# Minibinder design against a bacterial DUF1642 domain-containing protein

W54, a helical tryptophan, offered a broad aromatic surface to a binder of this bacterial DUF1642 domain-containing protein. The site also included nonpolar M14 and I16 in a loop, V30 and I32 on a strand, and helical R113, K116 and Y129.

Target sequence: MKVKIAQIADALQMQIDESSAYLNTADGEVYIVSNEELSAAEEGEPPIEDFPEWQQEAVKIAQQIINDDHYIALPTKYDIHEYAIMEEFCDSVADQKVSDALQIAIQGKGAFRRFKDACHRFEISDQWYSYQTEALKEIAVSWCQENDLEYEV

Starting binder, 93 residues: DEEKINEQYKKLIEILIEFQKDHPNSYEAQFISAFLYRLRNYKGKDIDVEELEDIIRDVIRFFEKNDDFDEDAIKILMDIFEVLDKMREEEEQ

Here is the predicted structure of the unmutated complex.
Amino acid sequence: MKVKIAQIADALQMQIDESSAYLNTADGEVYIVSNEELSAAEEGEPPIEDFPEWQQEAVKIAQQIINDDHYIALPTKYDIHEYAIMEEFCDSVADQKVSDALQIAIQGKGAFRRFKDACHRFEISDQWYSYQTEALKEIAVSWCQENDLEYEV
Amino acid sequence: DEEKINEQYKKLIEILIEFQKDHPNSYEAQFISAFLYRLRNYKGKDIDVEELEDIIRDVIRFFEKNDDFDEDAIKILMDIFEVLDKMREEEEQ
């Protein structure tokens, strides 16, 4: 079984607040569960039947995560240093006028919001997401190495 | 406004649940479960509008990368995003 780096990178990119992503080392797949589902699994309550039908499978997965040694938590947003990736992208933009505007946008409170809006206005959102994806792939490879996981790119 | 947004969320939830049934145990289905959980909290009206906009934008991008994305869900997400964006602009003025 080999870990798919692209799947890890996608999961790191699509982090949703109050949810956590886990790699199942037995099947090589990423699983996402909410903090509510993990808490229910840890406490044994409320029971699965009390959750909406659309959430019940996620609660079952959370129970497996709590009880099975095959699950490893993915890096968190604090482990990733997202601001550094954004800052490096701003420096890499070839159009100096655009680069200067982005570097101003990332100053101070609300930096990620202003940055993403600026990327949209300059029609370079695809360039940013491609850059971010490659940076996250590098993080995913390092994470796999630290956990002695075999991976494929 | 909030009432219109809540009705759009109900439609979106129904569409995404049908997607889960068609694609059980996929990464996409699990991602949808996490997204539906986050959307459920919007009814509390304590959710940061800018944070919700960022989540919706990321979800649209994620599903546009995947060929299985429901076009009706994309339309609803874009409609919700547009309403939230206008609300944010009005608050800033």

Initially, binder helix 1 rested against W54, helix 2 covered the loop and strand, and helix 3 reached M14 and Y129. All structures and binding outcomes here were computed, and none was measured. Each candidate was made from the best design so far and compared with it; substitutions always refer to the binder.

1. L36M/D54R gave weaker predicted binding. In helix 2, L36 had rested on target W54, while binder D54 in helix 3 had no consistent partner. The candidate could not be placed reliably, so the effects of the more flexible methionine and the charge reversal remained unclear.

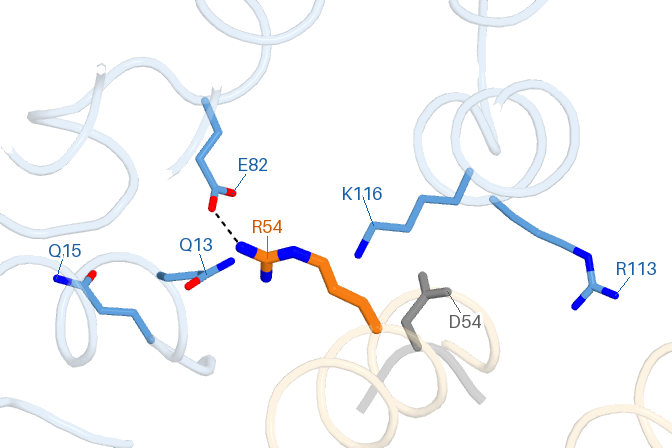
D54R near target R113 and K116, with the old side chain gray, the new one orange and target residues blue. The close-ups each come from a single predicted structure, whose polar contacts are dashed; only those that persist from model to model count as bonds in the text.

2. With E51F, predicted affinity fell. This helix 3 glutamate had sat close to target D17, another negative charge. Phenylalanine removed that pairing but put a nonpolar ring at a polar spot, possibly a poor trade. The new binding geometry was uncertain.

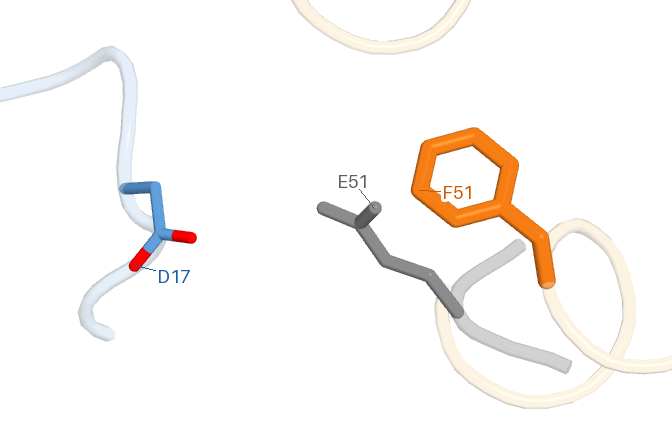
E51F beside target D17.

3. R57K was predicted to diminish binding. The helix 3 arginine had only grazed target Y129, and lysine kept its charge. That marginal contact did not explain the loss, and no dependable complex emerged.

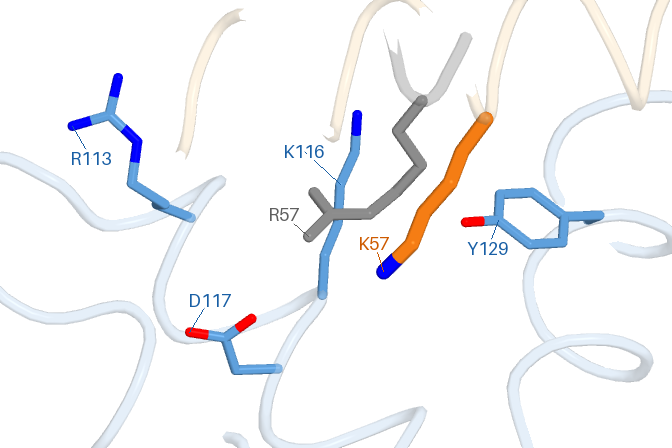
R57K with target R113, K116, D117 and Y129.

4. The predicted effect of D54V/R61N, both in helix 3, was negative. Binder D54 had lacked a regular contact, but R61 had lain against target Y129. Asparagine may have been too short to cover that ring, although the pose was unresolved and valine could also have contributed.

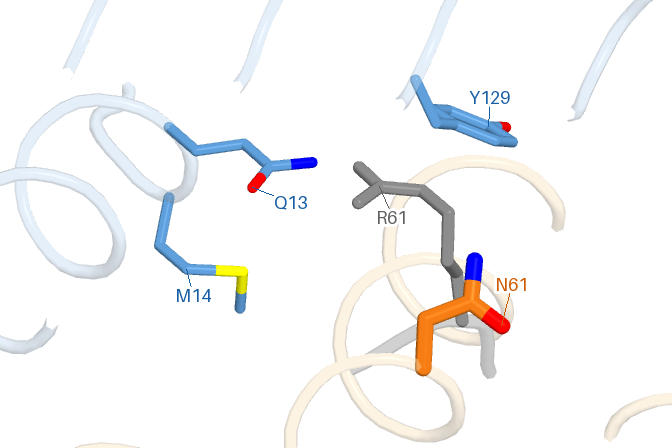
R61N with target Q13, M14 and Y129.

5. F31T/D54Y/D58E lowered predicted affinity. F31 in helix 2 had covered target M14, I16 and I32, whereas binder D58 had brushed Y129 and D54 had no stable partner. Losing the ring from a nonpolar patch was a plausible cause, but the substitutions were not separated and the placement was unreliable.

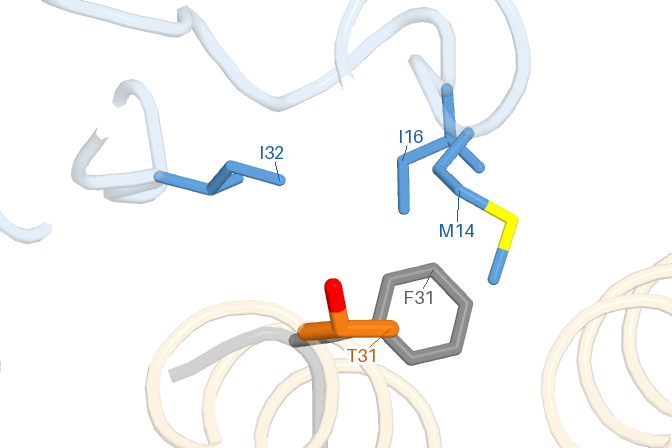
F31T with target M14, I16 and I32.

6. Predicted binding was much weaker with A34D. This helix 2 alanine had lightly touched target I16, S19 and I32. No trustworthy pose was obtained, but a larger, charged group probably fitted badly so near the two isoleucines.

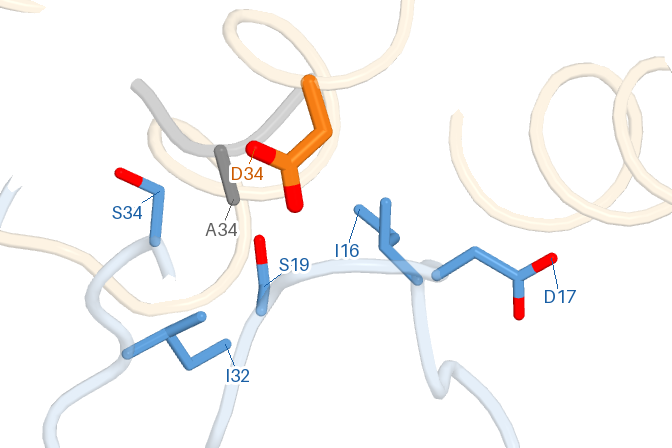
A34D, laid onto the earlier design's pose, with target I16, D17, S19, I32 and S34.

7. Q30L/F62M sharply reduced predicted affinity. Q30 in helix 2 had lain against target Y31 and hydrogen-bonded to the I32 backbone, which a leucine side chain cannot do. In helix 3, methionine replaced a ring that had rested on target M14. Either change could have mattered, and the resulting arrangement was uncertain.

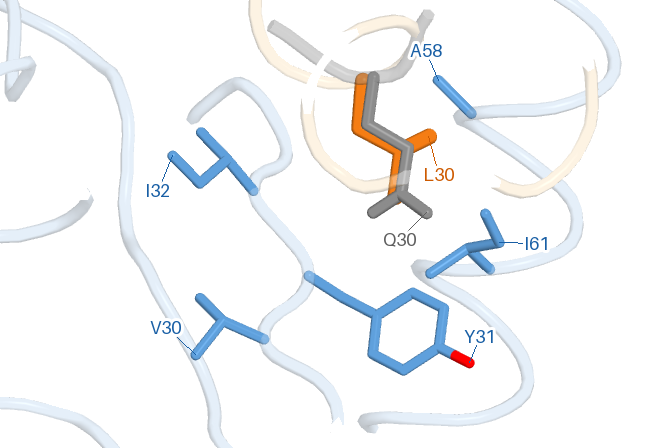
Q30L with target V30, Y31 and I32.

8. For Q20S/N41R, predicted affinity was lower. Q20 in helix 1 had skimmed target W54, and N41 in a loop had skimmed E18. Arginine might have paired with that glutamate, but there was no credible pose to show it, and the old contacts offered little explanation.

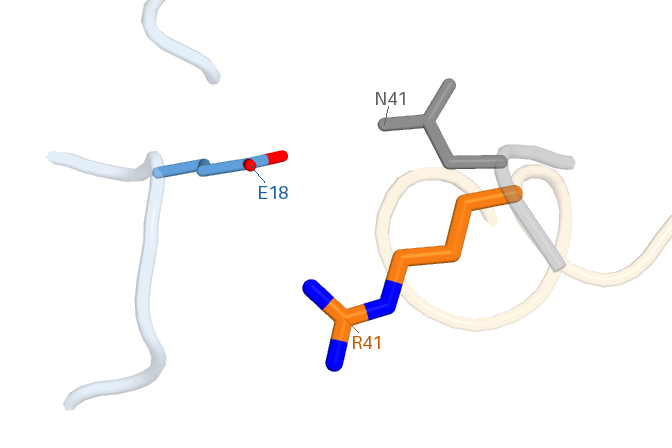
N41R beside target E18.

9. I17M/Y27L/M78E was predicted to boost binding. In helix 1, M17 kept the isoleucine's contact with target W54 and also reached E53, perhaps through its greater length. L27 in helix 2 lay on target V30 and I32 as tyrosine had, while position 78 in helix 4 still had no lasting contact. Binder I55 also settled against target I16. No substitution could be credited alone, and all three were carried forward.

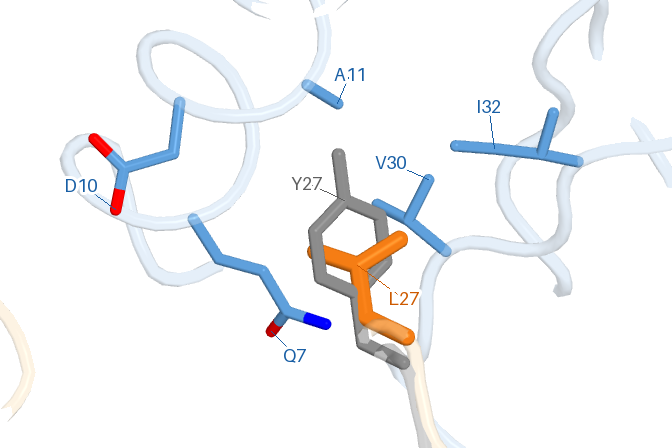
Y27L with target Q7, D10, A11, V30 and I32.

10. Y37Q made predicted binding much stronger. The helix 2 tyrosine had leaned on target S34 and E36. Glutamine hydrogen-bonded to target S34, E37 and Q55 and nestled against W54 and Q55, suggesting that a flexible amide suited this polar patch better than a ring. Binder Q20 gained packing on W54, Q30 on I32 and F62 on Q13, while L36 lost it on W54 and E50 on R113. This became the best design so far.

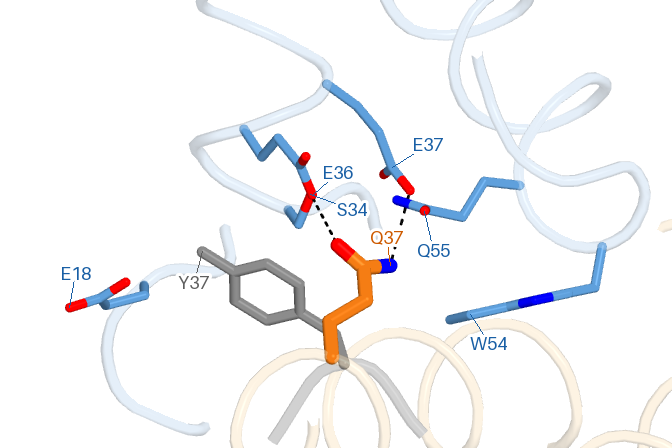
Y37Q with target S34, E36, E37, W54 and Q55.

11. Predicted affinity fell steeply with F35Y/R61Q. F35 in helix 2 had sat firmly on target I16, which tyrosine scarcely reached. Q61 stayed against target Y129 and added a hydrogen bond to it. The loosened nonpolar contact was one possible cause, though the loss of arginine's charge could not be excluded.

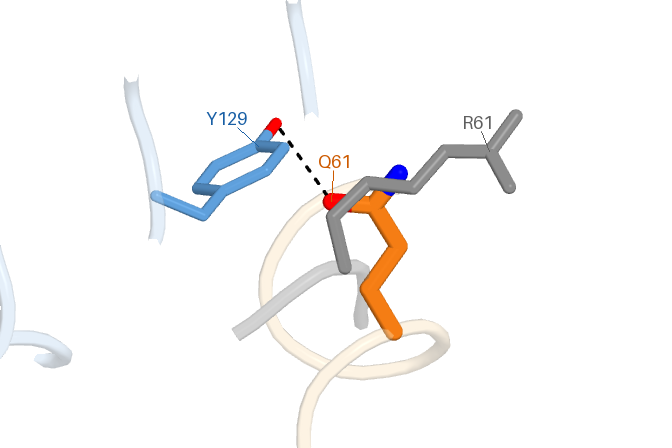
R61Q beside target Y129.

12. F35V/N66L had a negative predicted effect. The smaller valine kept only a faint contact with target I16, and leucine in helix 3 lost asparagine's light touch on T133. Binder L36 regained W54 and F62 gained M14, but F62 left D10 and T133, and V59 left M14. Thinner coverage of I16 again accompanied a predicted loss.

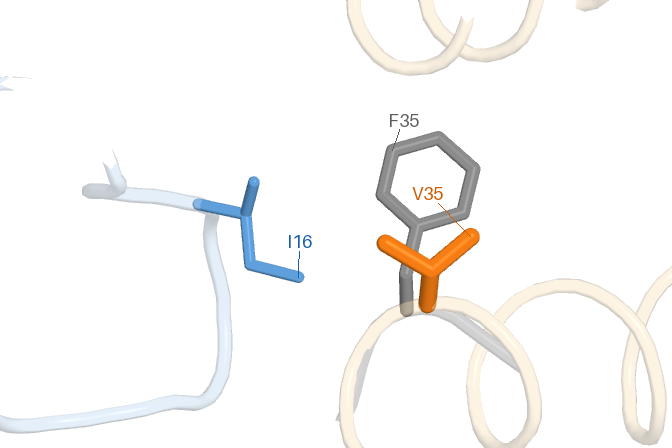
F35V beside target I16.

13. Y9W/F35N/R61K left predicted binding far weaker. Y9 in helix 1 had just reached target W54, while F35 had covered I16 and R61 had covered Y129. The complex could not be modelled with confidence. Polar asparagine seemed a poor partner for I16, but its share of the loss was unknown.

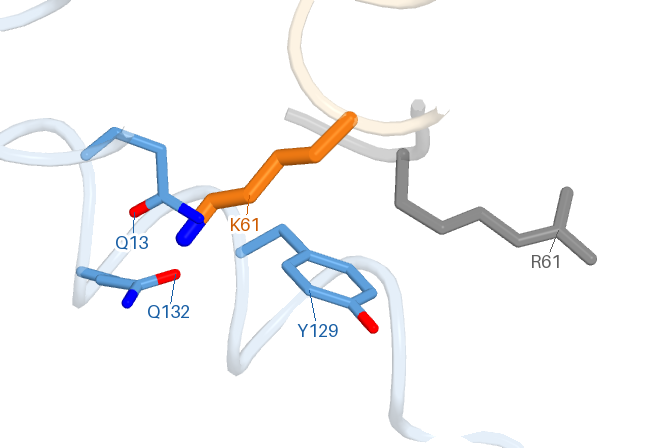
R61K, laid onto the earlier design's pose, with target Q13, Y129 and Q132.

14. With E50D/R57Y, both in helix 3, predicted affinity rose. E50 had hardly met target R113, whereas the shorter aspartate lay against it and formed a salt bridge. Y57 brushed target Y129, where arginine by then had no consistent contact. Better charge pairing was the likelier explanation, though it was not tested alone. Both substitutions were kept.

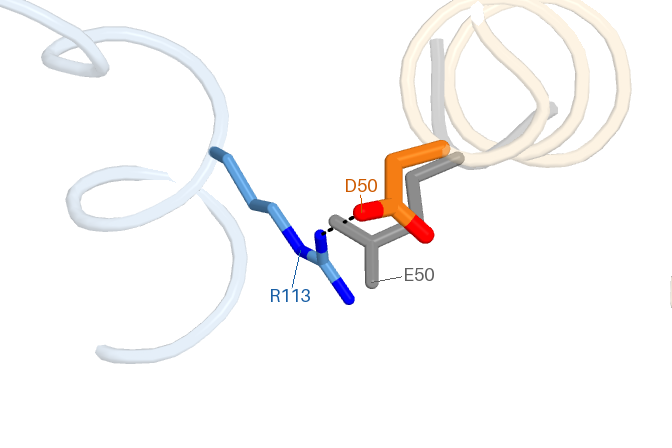
E50D beside target R113.

15. M17E/L27F was predicted to diminish binding greatly. E17 stayed on target W54 but lost E53, whose negative charge may have repelled it. L27 had fitted among target A11, M14, V30, Y31 and I32, while phenylalanine merely grazed V30. Despite some new contacts elsewhere, binder Q30 lost its packing on I32, R38 on E18 and F62 on T133.

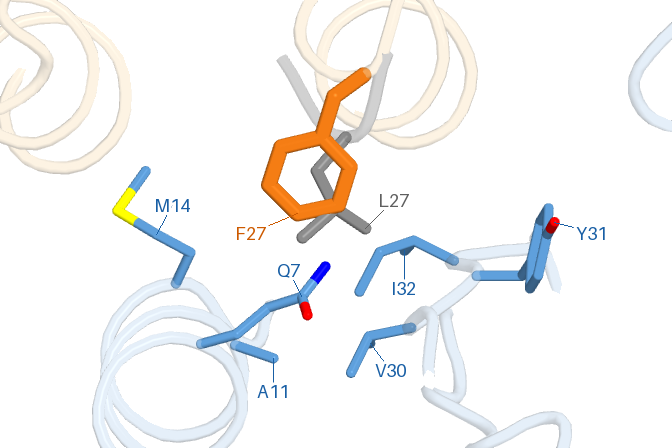
L27F with target A11, M14, V30, Y31 and I32.

16. Predicted affinity was much lower for I13Y/D58T. In helix 1, tyrosine rested on target W54 as isoleucine had. D58 had formed a salt bridge with target K116 and a hydrogen bond to Y129; neutral threonine lost both and only skimmed M14. The binder shifted, its D54 pairing with K116, while F35 lost its packing on I16 and Q37 its hydrogen bonds to E37 and Q55. The lost anchor or the added bulk could have driven the move.

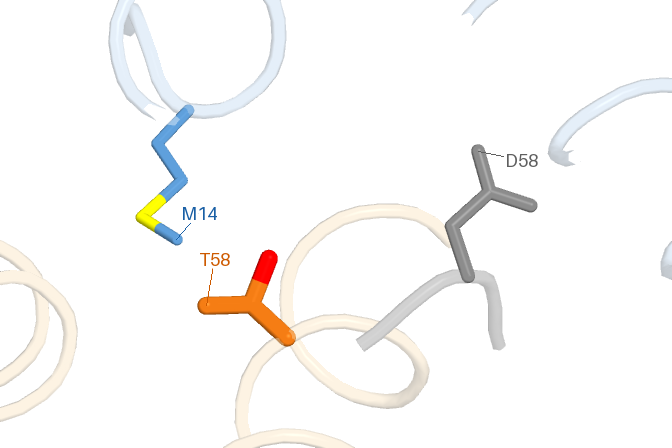
D58T near target M14, with the old binder laid onto the new pose.

17. L27F alone weakened predicted binding. The ring retained target A11, M14, V30 and I32 but lost Y31. Binder F31 gained packing on I32 and R38 on D17, while Q30 lost it on I32 and F62 on L136. Leucine apparently fitted this spot better, and the larger drop in candidate 15 suggested that M17E had added a cost there.

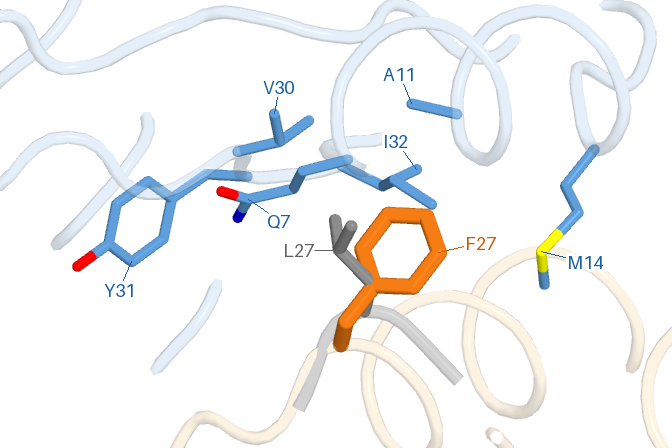
L27F with target A11, M14, V30, Y31 and I32.

18. F31L had a strongly negative predicted effect. Phenylalanine had spanned target M14 and I16; leucine kept M14 but traded I16 for I32. Binder L27 also came away from M14 and V30, and Q30 lost its packing on I32. A new salt bridge from binder E53 to target R113 did not compensate. The ring seemed to support neighbouring contacts as well as its own.

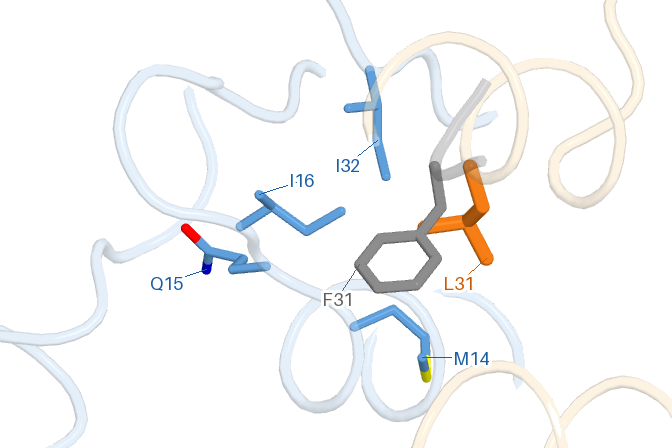
F31L with target M14, Q15, I16 and I32.

The best design overall was candidate 14, carrying I17M/Y27L/Y37Q/E50D/R57Y/M78E. Its interface was modelled with confidence, and its predicted binding was far stronger than that of the starting binder.

Final sequence: DEEKINEQYKKLIEILMEFQKDHPNSLEAQFISAFLQRLRNYKGKDIDVDELEDIIYDVIRFFEKNDDFDEDAIKILEDIFEVLDKMREEEEQ

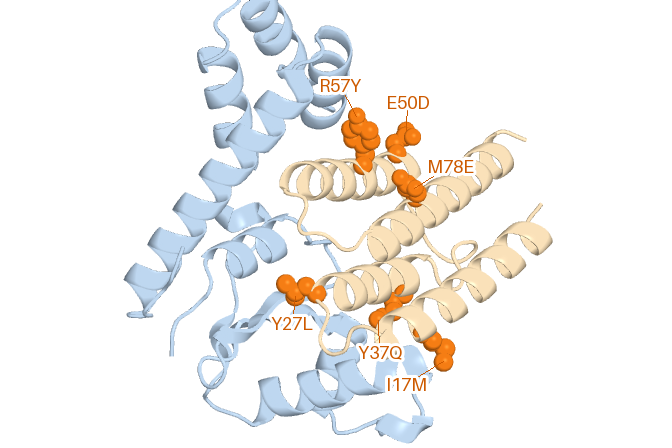
The final complex, with the target pale blue, the binder pale orange and side chains that differ from the start as orange spheres.

The predictions favored close nonpolar coverage of target M14, I16, V30 and I32, with phenylalanine at binder position 31, leucine at 27 and a small alanine at 34. F35 and F62 probably belonged to this set, though neither was changed alone. Binder I13, M17 and Q20 lay against target W54.

At the polar patches, the clearest predicted preference was glutamine at binder position 37, bonding to target S34, E37 and Q55. The favored design also had Q30 on the target's I32 backbone, R40 paired with E36, aspartates at 50 and 58 facing R113 and K116, and R61 on Y129.

The predictions argued against aspartate at binder position 34, leucine in place of F31, and phenylalanine at 27 or 51. With less certainty, they also disfavored acid at 17 and replacing F35, D58 or R61. Even conservative swaps such as R57K could lower predicted affinity.